Designing a minibinder for a protein E-like adhesin domain

The binder covers a patch of strands, loops and a short stretch of helix on its target, a surface-adhesin protein E-like domain-containing protein from Gammaproteobacteria. The patch mixes aromatic and aliphatic side chains with several acidic ones.

Target sequence: MKKLLVLLFSLLLSFNSHAEWFRVGESTAGYVAYYEIDTVKEHGGYVYYWVMLDYLIPTEDGDMSASRYLQGECEVGRVKTLSMIFYKQPMGKGESETYNPPPEWDYPAPGSLLGVTTNYVCNYLNQDG

Starting binder, 63 residues: MSEEFERVLMEMYSLFKKGIMTAEEIVRILSSKRDSASGEERDFYKAVLSRFKKMVAFYEPVP

Backbone model:
Amino acid sequence: MKKLLVLLFSLLLSFNSHAEWFRVGESTAGYVAYYEIDTVKEHGGYVYYWVMLDYLIPTEDGDMSASRYLQGECEVGRVKTLSMIFYKQPMGKGESETYNPPPEWDYPAPGSLLGVTTNYVCNYLNQDG
Amino acid sequence: MSEEFERVLMEMYSLFKKGIMTAEEIVRILSSKRDSASGEERDFYKAVLSRFKKMVAFYEPVP
Repeated sequence: MKKLLVLLFSLLLSFNSHAEWFRVGESTAGYVAYYEIDTVKEHGGYVYYWVMLDYLIPTEDGDMSASRYLQGECEVGRVKTLSMIFYKQPMGKGESETYNPPPEWDYPAPGSLLGVTTNYVCNYLNQDG
Repeated sequence: MSEEFERVLMEMYSLFKKGIMTAEEIVRILSSKRDSASGEERDFYKAVLSRFKKMVAFYEPVP
């Protein structure tokens, strides 16, 4: 009885920890961008979110995708990269390498993958608050 | 990654983010250095170029 309940609980936890990527768009270079819906947070006038880029063609060192954790300021249209992760499989999967550059404010063009994605995140949270 | 690799990569990325140079201009410079080098020097610029491209991919325009 207890062993079955523990097994069922473990299975439920496994299924419930699923990442959910919302497709934002594709660049002319063929990169596809997503943001992770369920982990968007708003704190202190900033938004915090994961952006993922699927390269679709392996890079020279064999990476297939990358993600960034970002701090965005919606009213200004600026972002700060808090972490980068490079992945050996598409869609943020497989063997990975974390790279944490010094965090600096940066102003991506509104029509860029990063700019468009940030706008989606900002609209999702109703940035009037 | 080596201290030299990190320094060169971050310098190129900073020039890009500040709008001093375009990604295309930086790729052209790094590619020229790679193509004119051999051995370990060629592998160095190949690696810098690859990491730089992956990082600036996030700034590609959406049509």

The binder's first helix lies against target Y99, R68 and E104. Its third helix runs past target D61, Y55 and F86, and its C-terminal tail passes between target T28 and G111. All structures here are modelled, and each effect comes from comparing those models, with nothing measured. Every design adds mutations to the incumbent, the best binder so far.

1. Annotation for S14R/P63N: predicted to be affinity-enhancing. In the first helix, binder S14 has no steady contact, whereas arginine reaches target E104 and forms a salt bridge. At the tail's end, N63 still lies against target S27 and T28 and adds a backbone hydrogen bond to E26, plausibly because it has the amide hydrogen that proline lacks. Either change could account for the gain. Both carry forward in the new incumbent.

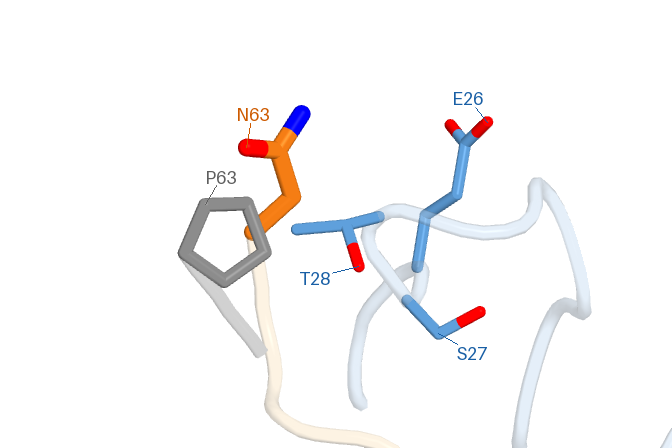
P63N beside target E26, S27 and T28, with the old side chain gray, the new one orange and target residues blue. Here and below, any dashes link polar atoms that lie close in one sampled model; the discussion ignores those that don't recur across predictions.

2. The M10Q/Y59F variant is predicted to bind less avidly than the incumbent. Binder Q10 rests on target P102 in place of Y99. At the end of the third helix, F59 still touches target D106, P108 and L114, but has no hydroxyl to hydrogen-bond with D106. Binder R14 also loses its salt bridge, so the missing hydroxyl is only one possible cause. The incumbent stays.

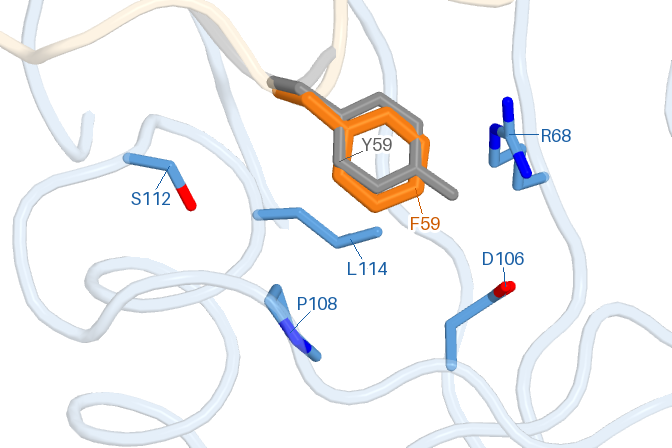
Y59F with target D106, P108 and L114.

3. M10A/Y13H/R51S/A57L yields a binder expected to grip the target much less firmly than the incumbent. Binder A10 leaves target Y99 for P102, and H13 only grazes target R68, giving up the tyrosine's hydrogen bond and its contact with M84. Binder S51 loses target F86 and the E97 salt bridge. The larger L57 touches target Y55 as well as Y31, but added contact need not mean better fit. No single mutation can be blamed, and none is kept.

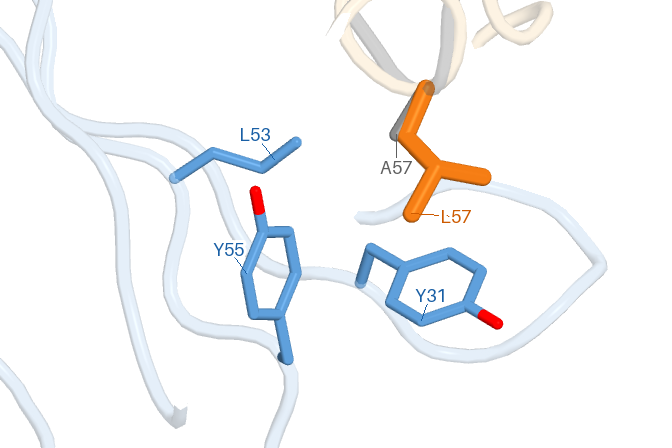
A57L with target Y31, L53 and Y55.

4. Predicted affinity for the L15A/S38Q variant stays about the same. Binder position 15 is in the first helix and 38 is in a loop. Neither makes steady contact with the target before or after mutation, which probably explains the lack of effect. The incumbent is unchanged.

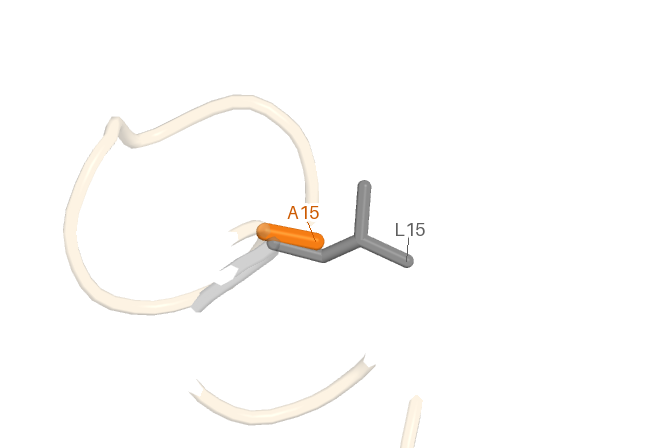
L15A, with no target residue close enough to be drawn.

5. If the binder undergoes M1V/F58Y/E60H/P61Y, its complex is predicted to form far less readily. The model finds no convincing placement, so new contacts cannot be read. In the incumbent, binder F58 nestles among target V51, L53, A66, S67 and R68, and a hydroxyl could be hard to accommodate in that largely nonpolar site. This is conjecture, since both ends of the binder change too. The design is dropped.

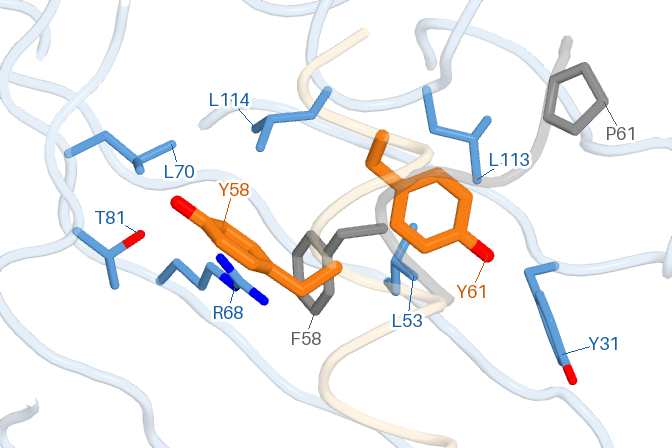
F58Y and P61Y, laid onto the incumbent's pose, with target Y31, L53, R68 and L114.

6. Annotation for M10I/R14W/Y59N/P61H: predicted to be strongly affinity-reducing. No reliable binding geometry emerges. Tryptophan cannot reproduce binder R14's salt bridge to target E104, and asparagine lacks the ring that binder Y59 lays against target P108 and L114. These are plausible costs, though inseparable from the other two mutations. The incumbent remains.

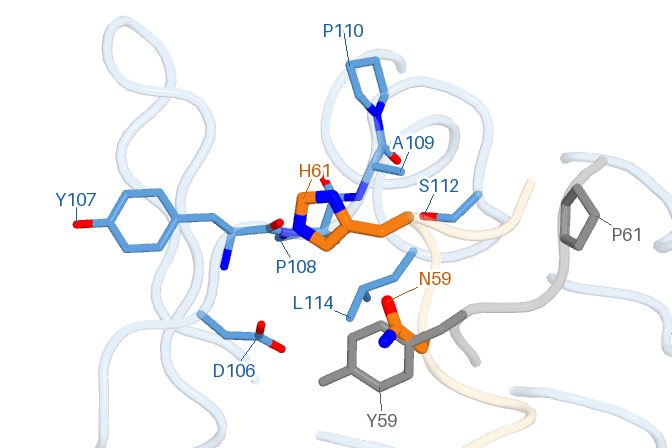
P61H and Y59N, overlaid on the incumbent's pose, with target D106, P108 and L114.

7. The K53T/K54E/P61R/V62A variant is expected to bind far less avidly than the incumbent, and its position on the target is uncertain. The incumbent's third helix makes salt bridges from K53 to target E60 and from K54 to target D61 and D63. Removing one positive charge and reversing the other probably suits this acidic loop poorly. Alanine also shortens binder V62, which touches target L113 and V116. Nothing carries forward.

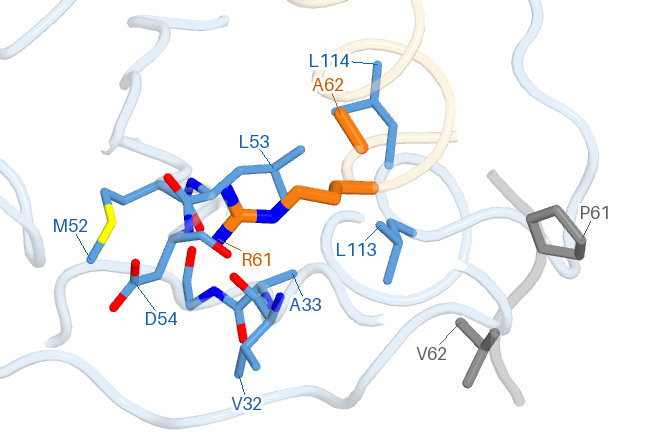
P61R and V62A, superimposed on the incumbent's pose, with target Y34, L53, L113 and L114.

8. M1Y/R14Q/K17R/E60K yields a binder that, in the model, grips much less firmly than the incumbent. Binder Y1 leaves target Y99, and neutral Q14 gives up the salt bridge to target E104. In the tail, K60 keeps its backbone bond to target L113 but loses S27 and Y31. Binder R17 does form salt bridges with both target E104 and D106, yet any benefit appears to be outweighed. The incumbent holds.

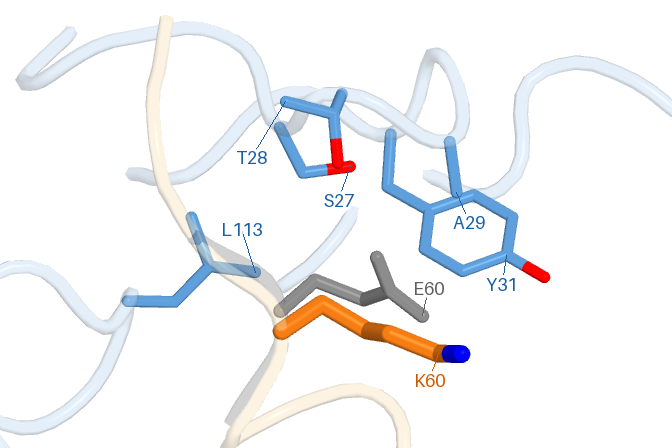
E60K with target S27, Y31 and L113.

9. Predicted affinity for the E6D/Y13F/L49V/R51H variant is essentially unchanged. Binder D6 preserves the hydrogen bond to target Y99, and position 49 stays out of contact. Binder F13 loses target R68 and M84, while H51 keeps target F86 and trades the E97 salt bridge for contact with Y99. Binder F5 and L9 also settle against that tyrosine and may compensate. The lost polar contacts therefore look dispensable in this setting, but the mutations are not adopted.

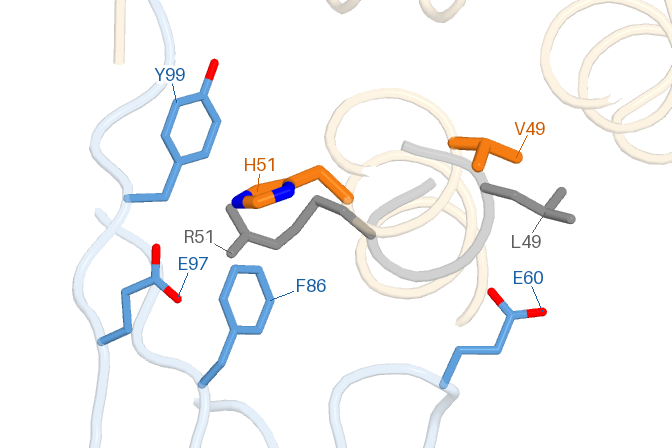
R51H and L49V with target E60, F86, E97 and Y99.

10. If the binder undergoes M10I/E60D/P61Y/N63L, its complex is expected to form less readily. Binder I10 touches target Y99 and P102, and L63 retains the backbone bond to target E26. Binder Y61 bonds through its backbone to target T28 and touches A109 and G111, while D60 loses target S27 and Y31. The contacts do not clearly explain the decline, although replacing proline may loosen the tail. The incumbent stays.

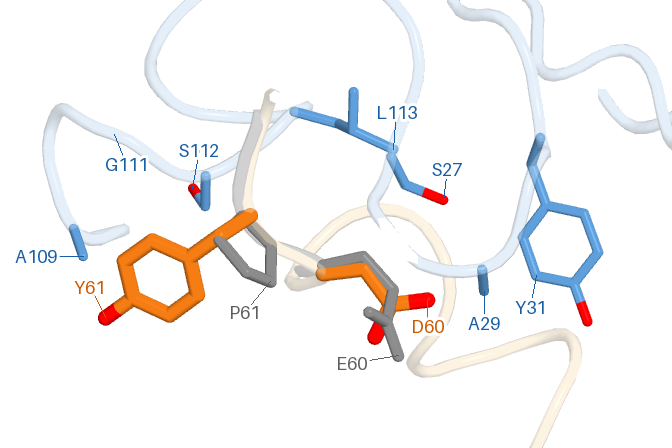
E60D and P61Y with target S27, Y31, A109 and G111.

11. Annotation for M1D/L49F/E60Y/V62Y: predicted to be affinity-reducing. Binder D1 leaves target Y99, as does binder E6. The new rings all find partners: F49 meets target E60, Y60 meets target A29 and Y31, and Y62 meets target V24, G25 and V116, though it loses L113. Both tail tyrosines keep their backbone bonds. The extra aromatic surface apparently fails to repay the losses, and the design is set aside.

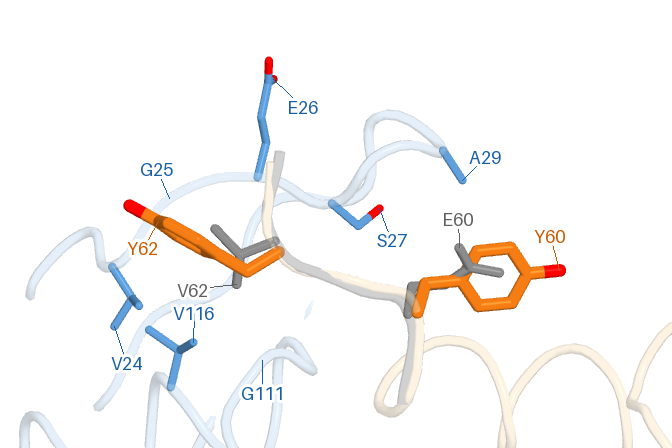
V62Y and E60Y with target V24, G25, A29 and V116.

12. The V27A/S31A/S50I/E60A variant is predicted to bind more avidly than the incumbent. Binder positions 27 and 31, in the second helix, make no steady target contact. In the third helix, I50 exchanges serine's hydrogen bond to target D61 for packing against target E60 and D61. Binder A60 keeps its contact with target Y31 and its backbone bond to L113. Shedding a negative charge may help on this acidic target, as may the new packing, but neither is tested alone. All four mutations enter the new incumbent.

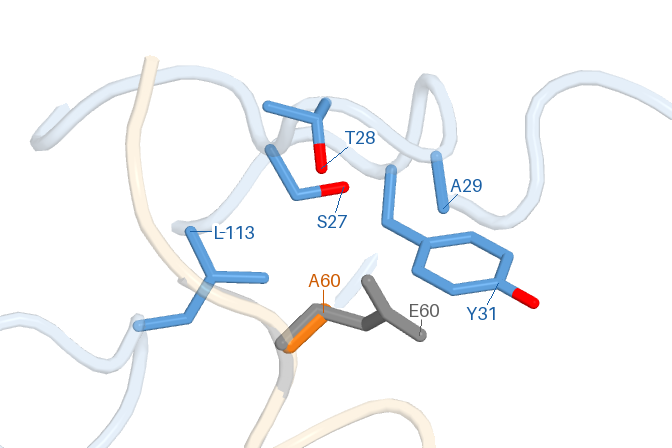
Binder mutation E60A with target S27, Y31 and L113.

13. Y59K/N63S yields a binder predicted to grip less firmly than the incumbent. Binder K59 forms a salt bridge with target D106 but loses P108, and binder Y13 shifts from target R68 and M84 toward D106. Binder S63 keeps the backbone bond to target E26 and adds another hydrogen bond there, while losing S27. Together with design 2, this suggests that position 59 benefits from having both ring and hydroxyl. Neither mutation is kept.

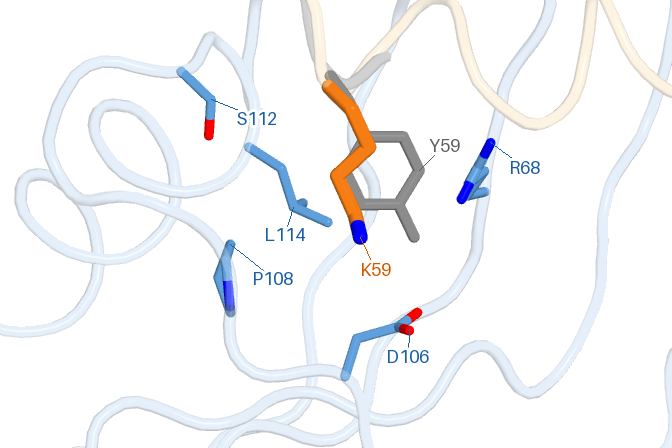
Y59K with target R68, D106, P108 and L114.

14. Predicted affinity for the E6R/K54N variant goes down. Binder R6 swaps its hydrogen bond to target Y99 for a salt bridge with E97 and a bond to the T98 backbone. Binder N54 holds on to target Y55 but loses T59, F86 and both salt bridges to D61 and D63. Lysine offers a long nonpolar stem and a charged tip, and losing both is the likelier cause. The incumbent remains.

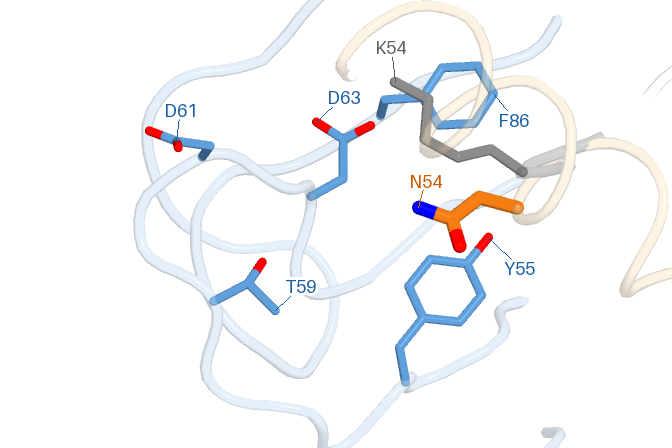
K54N with target Y55, T59, D61, D63 and F86.

15. If the binder undergoes R14F/R51Q/K54D/A57T, its complex is predicted to form much less readily, with no trustworthy arrangement of the two chains. The mutations remove positive charges that pair with target E104, E97, D61 and D63, and binder D54 would face acids that probably repel it. Threonine may also crowd the place binder A57 occupies against target Y31 and Y55. The design is discarded.

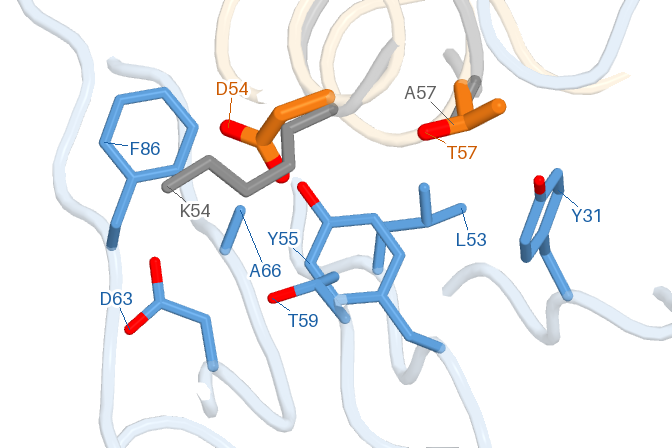
K54D and A57T, laid onto the incumbent's pose, with target Y31, Y55, D63 and F86.

16. Annotation for R51L/A57V/Y59K/V62K: predicted to be sharply affinity-reducing. Binder L51 touches target F86 and Y99 without the E97 salt bridge, and K59 again pairs with target D106 while losing P108. Binder K62 keeps its backbone bond to target G111 but brings a charge near nonpolar L113 and V116. Binder V57 gains a hydrogen bond to target Y31 but loses Y55, and binder K54 loses its bond to Y55 too, hinting that the bulkier residue displaces the helix. The incumbent is retained.

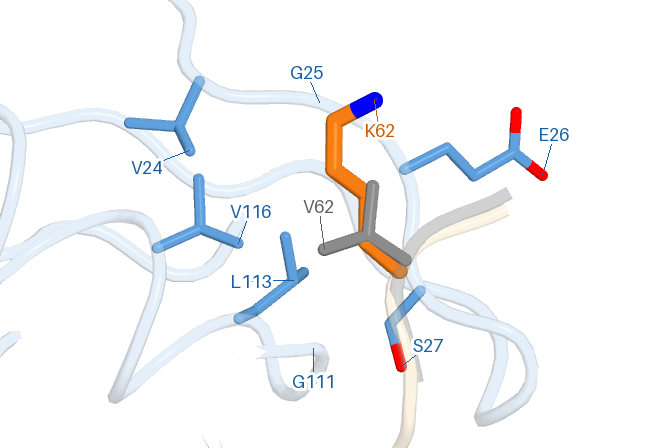
V62K with target G111, L113 and V116.

17. The R14S/K17N/K54R/F58Q variant is expected to bind far less avidly than the incumbent, and it docks differently. Binder S14 and N17 have no steady contacts, and R54 now pairs with target E104 and D106. Binder Q58 abandons the site around target V51, L53 and A66 for the loop around Y107 and P108. Losing the aromatic anchor and two positive charges plausibly frees the binder to shift, so this says little about arginine at 54 in the original pose. These mutations are not kept.

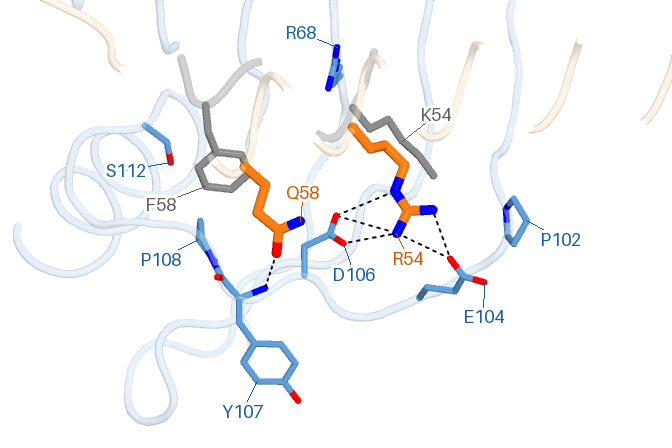
F58Q and K54R, with the old binder laid onto the new pose, near target E104, D106, Y107 and P108.

The best binder overall is design 12, which carries S14R/V27A/S31A/S50I/E60A/P63N. Its modelled interface is confident, and its predicted binding is far better than that of the starting design.

Final sequence: MSEEFERVLMEMYRLFKKGIMTAEEIARILASKRDSASGEERDFYKAVLIRFKKMVAFYAPVN

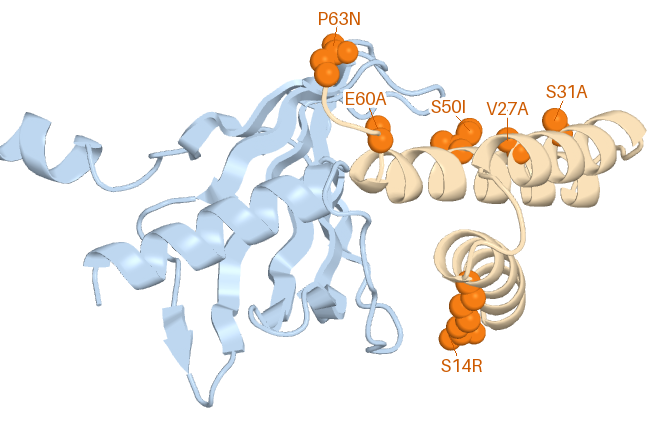
The whole final complex, with the target pale blue, the binder pale orange and side chains that differ from the start as orange spheres.

Because the mutations always come in groups, advice about single positions is an inference. The predictions favor a third helix with phenylalanine at 58 for the site around target V51, L53 and A66, tyrosine at 59 for target D106, P108 and L114, and a small alanine at 57 against target Y31 and Y55. They favor lysine at 54 for target D61 and D63, accompanied by isoleucine at 50. In the first helix, they favor positive residues at 14 and 17 facing target E104, with methionine at 10 against target Y99. Binder positions 6, 13 and 51 accept some substitution.

The favored tail hydrogen-bonds through its backbone to target L113, T28, G111 and E26, using alanine at 60, proline at 61, valine at 62 and asparagine at 63. The predictions argue against acidic or short side chains at 54, extra bulk at 57, replacing the rings at 58 and 59, and large residues at 60 to 62. A new salt bridge or aromatic contact offers no assurance of a predicted gain when existing contacts are lost along the way.